# Side-chain preferences of a nanobody against a Thauera head-tail connector protein

The target is a head-tail connector protein from Thauera, or possibly one domain of it. The binding site spans a helical surface, with hydrophobic patches among charged residues, and the adjoining loops. The binder is a 120-residue nanobody that approaches with its complementarity-determining loops, CDR1 to CDR3.

Target sequence: MSPSLTDLKAFLRVTHDDDDALLTRLMGSALREALAWMDDARLPAVPGPAVEVDLPEDVVQGAFLLVQADYDGDPAKREGYRKAACSLLRPYSKVL

Starting nanobody: QVQLQESGGGLVQPGGSLRLSCAASGSFRVILLSGWYRQAPGKQREQVATIVLVGMASYADSVKGRFTISRDNAKNTVYLQMNSLKPEDTAVYYCNAEALIGRHGSVDSWGQGTQVTVSS

All structures and binding effects described here are computed, and none has been tested experimentally. Numbering is sequential along each chain and follows no antibody scheme. Mutations always belong to the nanobody. Each variant is made from and compared with the reference, the best design so far, which is initially the starting nanobody.

## CDR2 and the flanking loops

Mutating leucine 53 to valine shortens a CDR2 side chain that rests against the target's Val53. Predicted binding is essentially unchanged. The valine keeps this contact and the binder's Met56 also reaches the target's Pro3, so the shorter hydrophobic group appears sufficient.

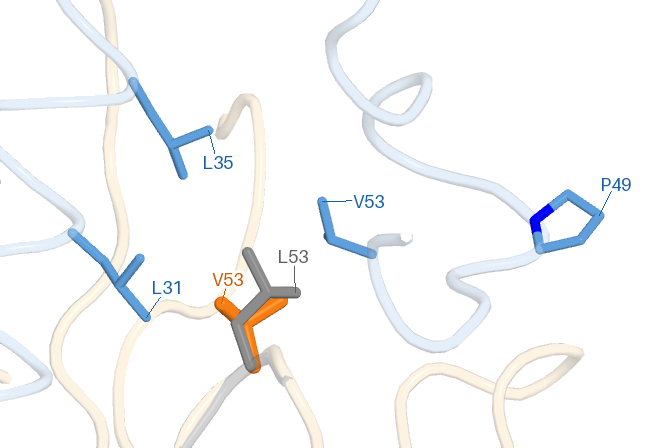
Leucine 53 to valine near target Leu31, Leu35 and Val53, with the old side chain gray, the new one orange and target residues blue. Throughout, dashed lines are the polar contacts of just the one model drawn; some don't hold up in repeat predictions, and the text doesn't count them.

In CDR3, glutamate 98 to tryptophan replaces a salt-bridge partner of the target's Arg32. Computed binding stays level. The indole lies against target Gly28, Ser29 and Arg32, while the binder's Val30 loses its contact with target Pro44. The added packing may offset what is lost.

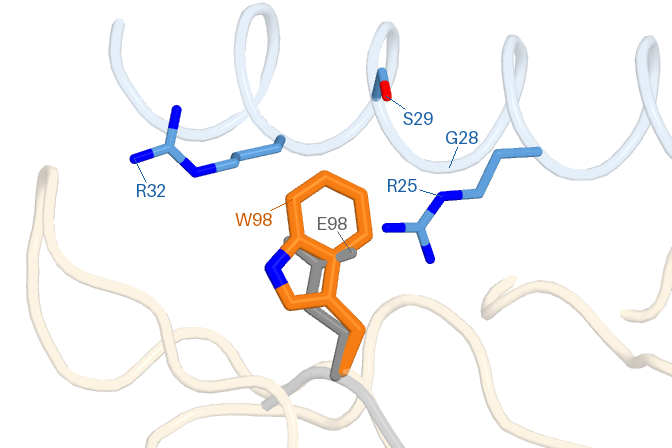
Glutamate 98 to tryptophan beside target Gly28, Ser29 and Arg32.

The next variant combines methionine 56 to phenylalanine, serine 58 to threonine and arginine 103 to leucine. On the target, the methionine contacts Ser4, Leu5, Leu8 and Met27, and the serine meets Asp20 and hydrogen-bonds to Thr24. The arginine pairs with Asp40 and hydrogen-bonds to the backbone of Ala36 and Met38. Predicted binding is weaker. Phe56 retains the methionine's contacts and adds target Thr24, but Thr58 and Leu103 make only packing contacts. The lost polar bonds are a plausible cause, although no mutation is isolated.

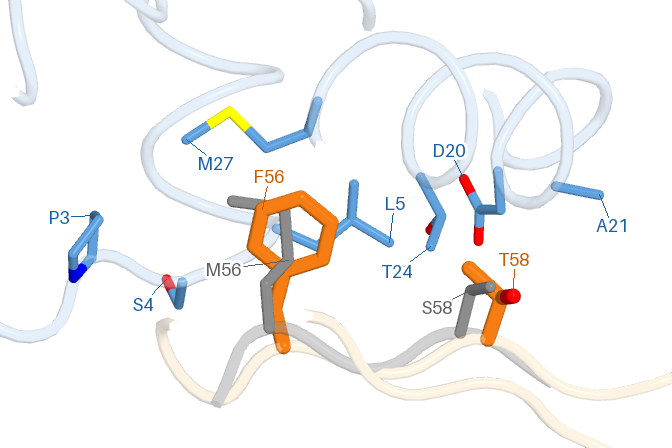
Methionine 56 to phenylalanine and serine 58 to threonine near target Leu5, Asp20, Thr24 and Met27.

Valine 30 to glutamine, valine 54 to leucine and methionine 56 to tryptophan alter residues that contact, respectively, target Pro44, the Pro3–Leu31–Leu55 cluster and the patch around Leu5. Computed binding goes down sharply. The model finds no reliable placement for the binder. Enlarging two nearby CDR2 side chains may crowd the interface.

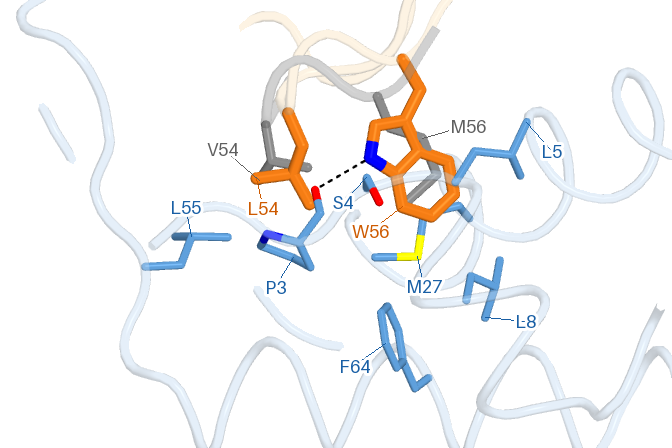
Methionine 56 to tryptophan and valine 54 to leucine near target Pro3, Leu5, Met27 and Leu55.

Another variant carries arginine 29 to histidine, leucine 32 to tryptophan and valine 52 to tyrosine. The arginine pairs with target Asp40 and leans on Leu43, the leucine contacts target Arg32, and the valine target Thr24. The combination is expected to reduce affinity. Its binding geometry is uncertain, so either lost charge or added bulk could be responsible.

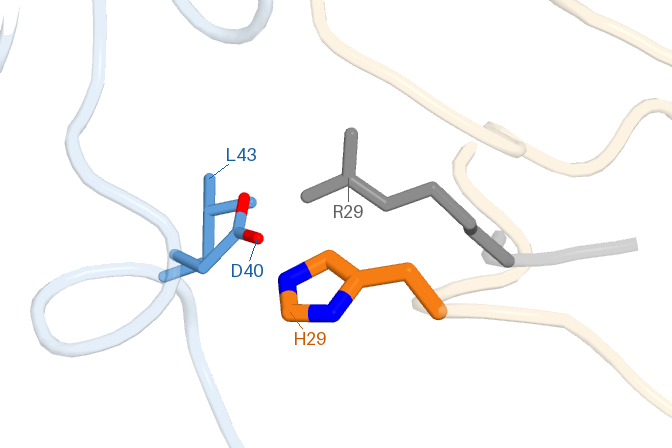
Arginine 29 to histidine beside target Asp40 and Leu43.

## The CDR1 edge and the helical face

Valine 30 to lysine puts a charge where the binder meets target Pro44. Predicted binding hardly moves. The lysine only grazes target Leu35 and Asp40. The binder's Arg29 leaves target Leu43, settles against those same two residues and hydrogen-bonds to the Leu35 backbone, which suggests an adaptable edge.

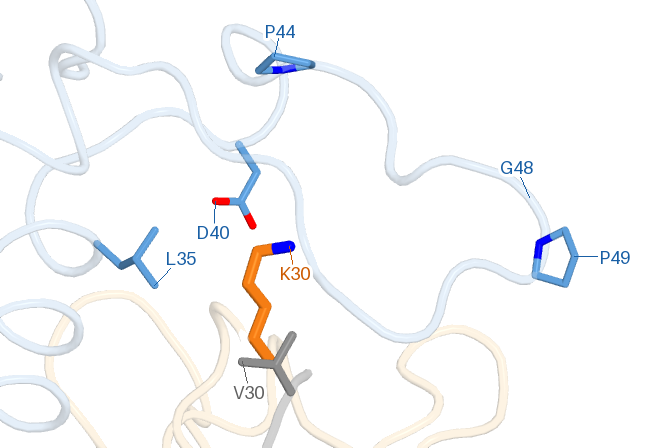
Valine 30 to lysine near target Leu35, Asp40 and Pro44.

Valine 30 to leucine is next joined by leucine 33 to isoleucine and methionine 56 to glycine. The old residues respectively contact target Pro44, brush Thr24 and cover the Leu5 patch. Predicted binding is much weaker, and no dependable complex emerges. Glycine would leave that hydrophobic patch bare, a likely but unisolated contribution.

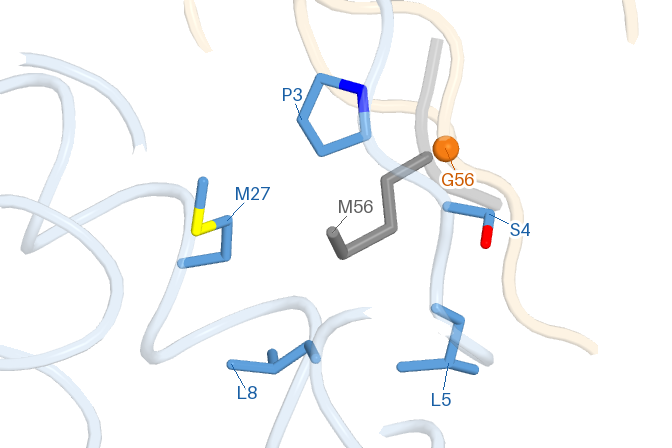
Methionine 56 to glycine, superimposed on the reference pose, with target Leu5, Leu8 and Met27.

Serine 58 to valine changes the residue that lies against target Asp20 and hydrogen-bonds to Thr24. Computed binding goes down, and the binder's position becomes uncertain. Valine cannot form that bond, and the earlier threonine also lacked it, so this polar spot may suit a small, unbranched hydroxyl side chain.

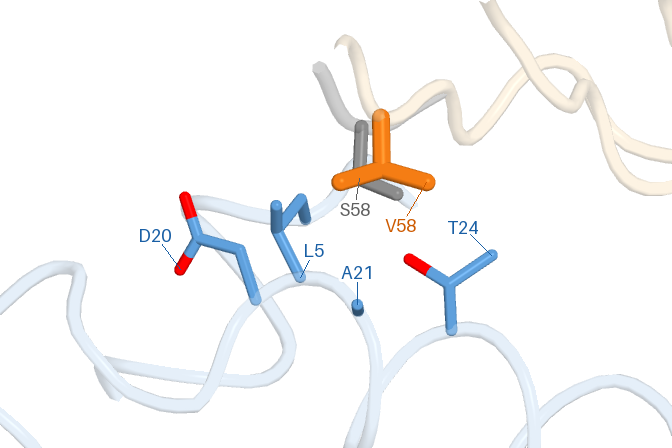
Serine 58 to valine beside target Asp20 and Thr24.

Valine 30 to serine, valine 52 to threonine and valine 54 to asparagine introduce polar groups at the contacts with target Pro44, Thr24 and the Pro3–Leu31–Leu55 cluster. Together they are expected to reduce affinity. No trustworthy pose is available, though an amide would seem poorly matched to the nonpolar cluster.

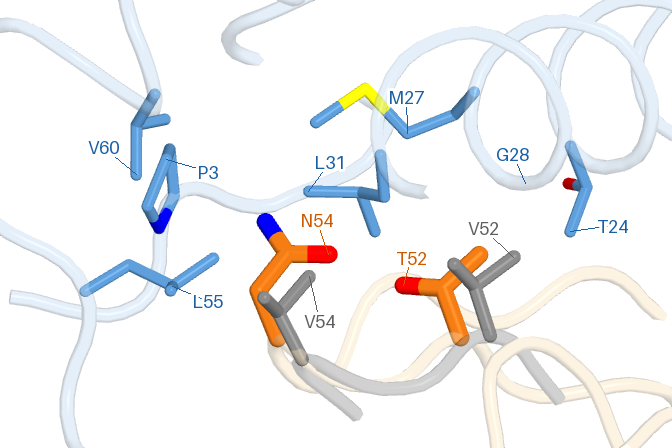
Valine 54 to asparagine and valine 52 to threonine near target Pro3, Thr24, Leu31 and Leu55.

Arginine 29 to asparagine, valine 52 to methionine and arginine 103 to methionine replace both salt-bridge partners of target Asp40 and a contact with Thr24. Computed binding falls steeply, leaving no well-defined complex. Removing both positive charges around the aspartate may contribute, but the methionine at 52 could also matter.

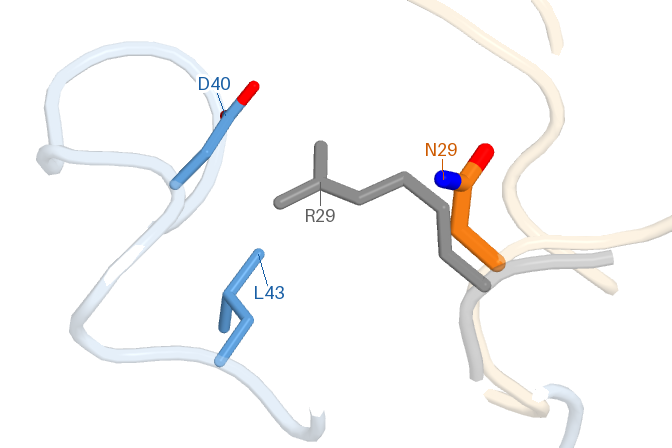
Arginine 29 to asparagine, overlaid on the reference pose, with target Asp40 and Leu43.

## The central CDR2 contacts and their periphery

The following variant has valine 30 to leucine, valine 54 to aspartate and histidine 104 to arginine. The valines contact target Pro44 and the nonpolar cluster, while the histidine skims target Ala36. Predicted binding is weaker. Leu30 keeps the proline contact and Arg104 finds no stable partner. Asp54 leaves the cluster to hydrogen-bond with target Ser2, and the binder's Leu53 takes up contacts with Pro3 and Leu31. The binder's Lys64 also loses its salt bridge to target Asp20. A charge at 54 may force an unfavorable rearrangement.

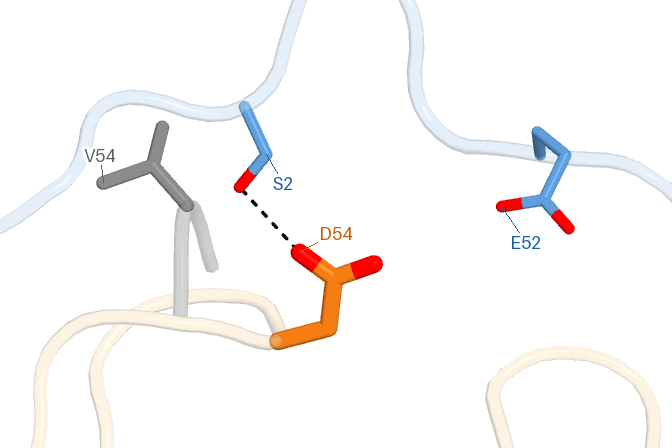
Valine 54 to aspartate, with the old binder laid onto the new pose, near target Ser2 and Glu52.

Leucine 32 to phenylalanine, valine 52 to alanine and leucine 53 to isoleucine reshape the contacts with target Arg32, Thr24 and Val53. Computed binding goes down. Without a credible pose, the contacts offer no explanation, and the starting nanobody remains the reference.

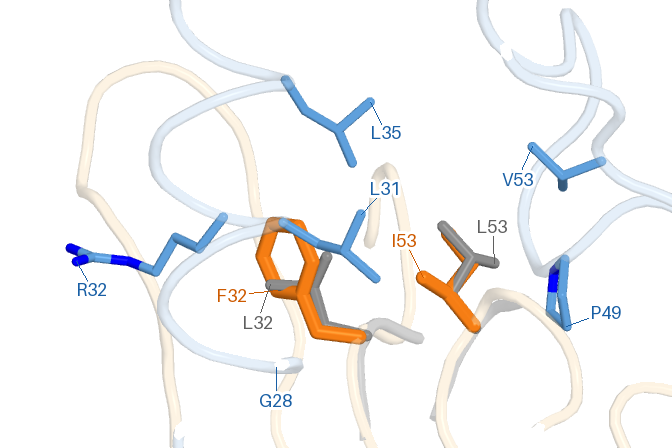
Leucine 53 to isoleucine and leucine 32 to phenylalanine, placed on the reference pose, near target Leu31, Arg32 and Val53.

Valine 52 to threonine is then made alone, at the contact with target Thr24. Predicted binding is stronger, and this variant becomes the reference. Thr52 now rests against target Met27, and the binder's Met56 gains Pro3. A side chain of similar size with a polar group may seat CDR2 better, although no new hydrogen bond is seen. The earlier loss in a variant containing Thr52 therefore probably arose from its companion mutations.

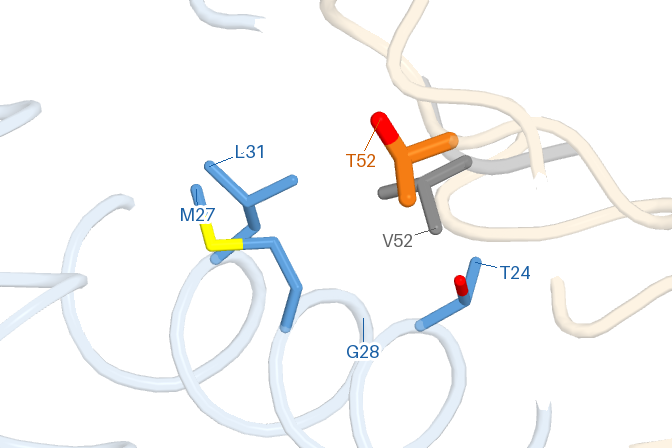
Valine 52 to threonine near target Thr24, Met27 and Leu31.

Serine 106 to proline changes a CDR3 residue in marginal contact with target Arg32. The mutation is expected to reduce affinity. The proline does press against Arg32, and the binder's Arg71 reaches target Glu52, but the binder's Arg29 loses a hydrogen bond to the target's Pro44 backbone. A stiffer loop may shift the binder enough to outweigh the added contacts.

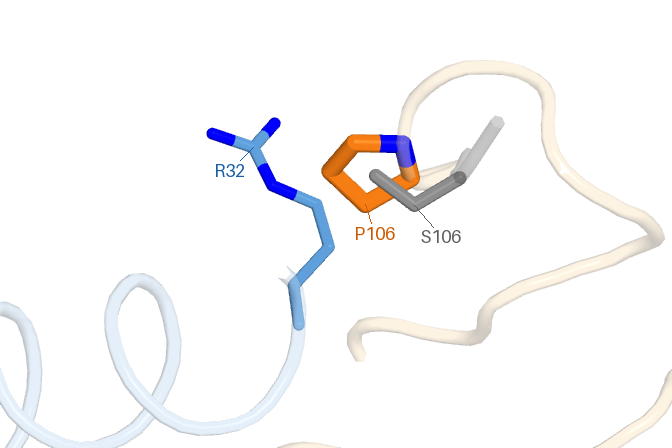
Serine 106 to proline beside target Arg32.

## The rim of the interface

Valine 30 to leucine, threonine 50 to tyrosine and glycine 55 to lysine are introduced together. The valine contacts target Pro44, the threonine scarcely reaches Thr24, and the glycine has no consistent partner. Computed binding goes up, and all three mutations enter the reference. Leu30 keeps Pro44, Tyr50 lies across target Thr24 and Arg25, and Lys55 forms a salt bridge with target Glu52. The binder's His104 also settles on target Ala36. The gain plausibly comes from engaging underused surface, but it belongs to the combination.

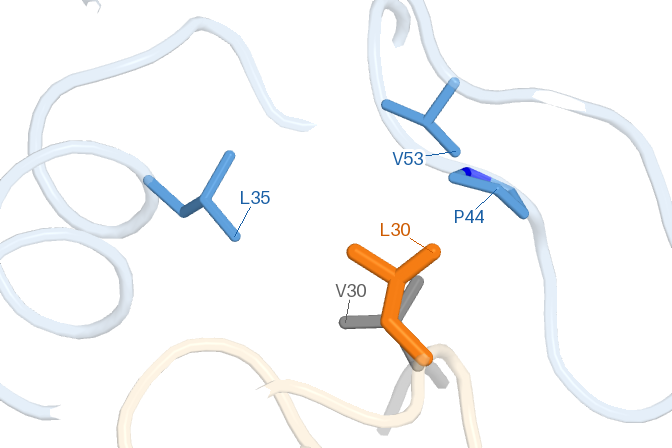
Valine 30 to leucine near target Leu35, Pro44 and Val53.

Asparagine 96 to aspartate adds a charge at a position with no persistent target contact. Affinity is expected to stay about the same, so the mutation is not retained. The binder's Leu30 picks up target Val53, but the aspartate itself remains unengaged, which probably explains the indifference.

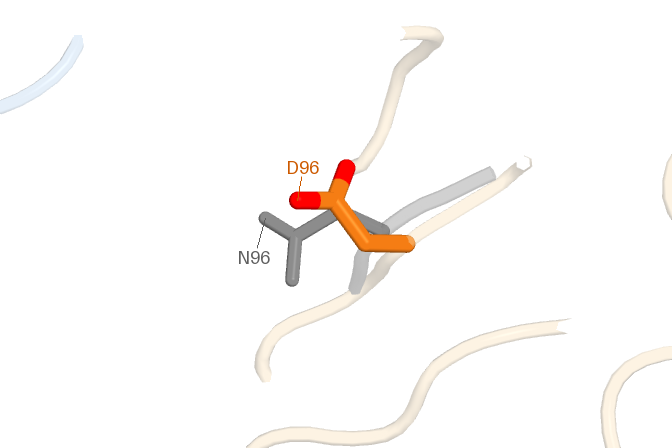
Asparagine 96 to aspartate, with no target residue close enough to be drawn.

Leucine 53 to proline, valine 54 to leucine and arginine 103 to tyrosine affect the contacts with target Val53, the nonpolar cluster, and Asp40 with the Met38 backbone. Predicted binding is far weaker, and the binder cannot be placed with confidence. Distortion of CDR2, crowding and the lost salt bridge are all possible causes.

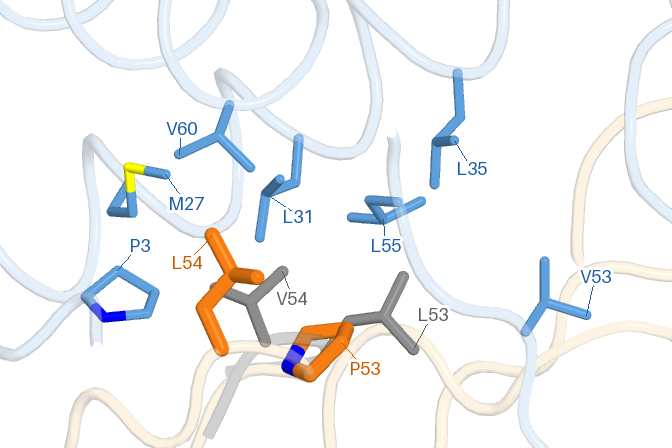
Valine 54 to leucine and leucine 53 to proline near target Pro3, Leu31, Val53 and Leu55.

In CDR1, phenylalanine 28 to tyrosine accompanies arginine 29 to leucine and leucine 32 to phenylalanine. On the target, the phenylalanine brushes Val46 and the leucine contacts Leu31 and Arg32. The arginine pairs with Asp40, lies against Leu43 and Val46, and hydrogen-bonds to the Pro44 backbone. Computed binding is comparable, and the reference stands. Tyr28 has no lasting contact, Leu29 keeps only Leu43, and Phe32 covers target Gly28 and Arg32, while the binder's Glu98 loses its salt bridge. The contacts do not explain why these losses are tolerated.

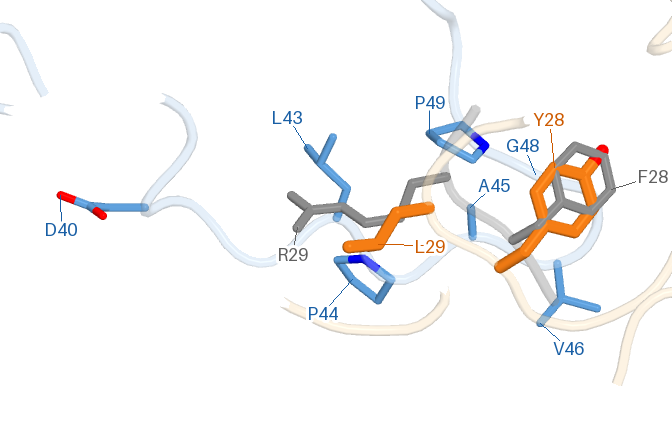
Arginine 29 to leucine and phenylalanine 28 to tyrosine near target Asp40, Leu43, Pro44 and Val46.

## The interface as a whole

The best design carries valine 30 to leucine, threonine 50 to tyrosine, valine 52 to threonine and glycine 55 to lysine. Its predicted binding is far stronger than that of the starting nanobody, with moderate confidence in the modeled interface.

Final nanobody: QVQLQESGGGLVQPGGSLRLSCAASGSFRLILLSGWYRQAPGKQREQVAYITLVKMASYADSVKGRFTISRDNAKNTVYLQMNSLKPEDTAVYYCNAEALIGRHGSVDSWGQGTQVTVSS

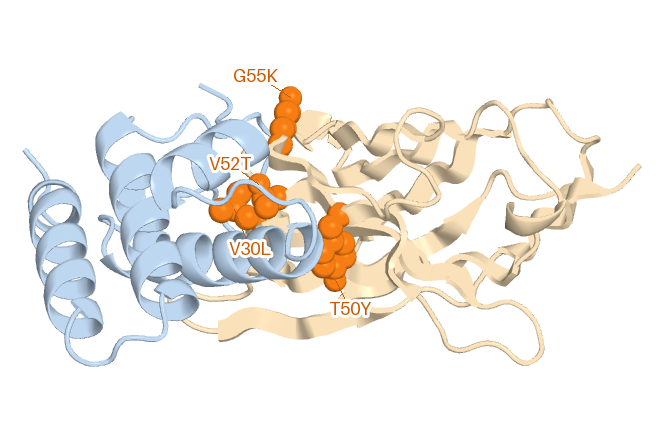
The final complex, with the target pale blue, the binder pale orange and side chains that differ from the start as orange spheres.

The predictions favor an interface centered on CDR2. The binder's Val54 supplies a compact hydrophobic group for target Pro3, Leu31 and Leu55, and its flexible Met56 covers the patch including target Leu5, Leu8, Met27 and Phe64. Every variant replacing either residue, or the Arg103 that pairs with target Asp40, has weaker predicted binding, though always alongside other mutations. Single mutations support threonine at binder position 52, against target Met27, and serine at 58, bonded to target Thr24.

Around this center, the models favor an aromatic residue at 50 over target Thr24 and Arg25 together with a positive charge at 55 facing target Glu52, in a design with leucine at 30. Binder positions 30, 53, 96 and 98 tolerate some substitution, and Arg29 appears replaceable while Arg103 remains. The predictions argue against valine at 58 and proline at 106 and, less directly, against polar or larger residues at 54, glycine or aromatic rings at 56, and leaving target Asp40 without a positive partner.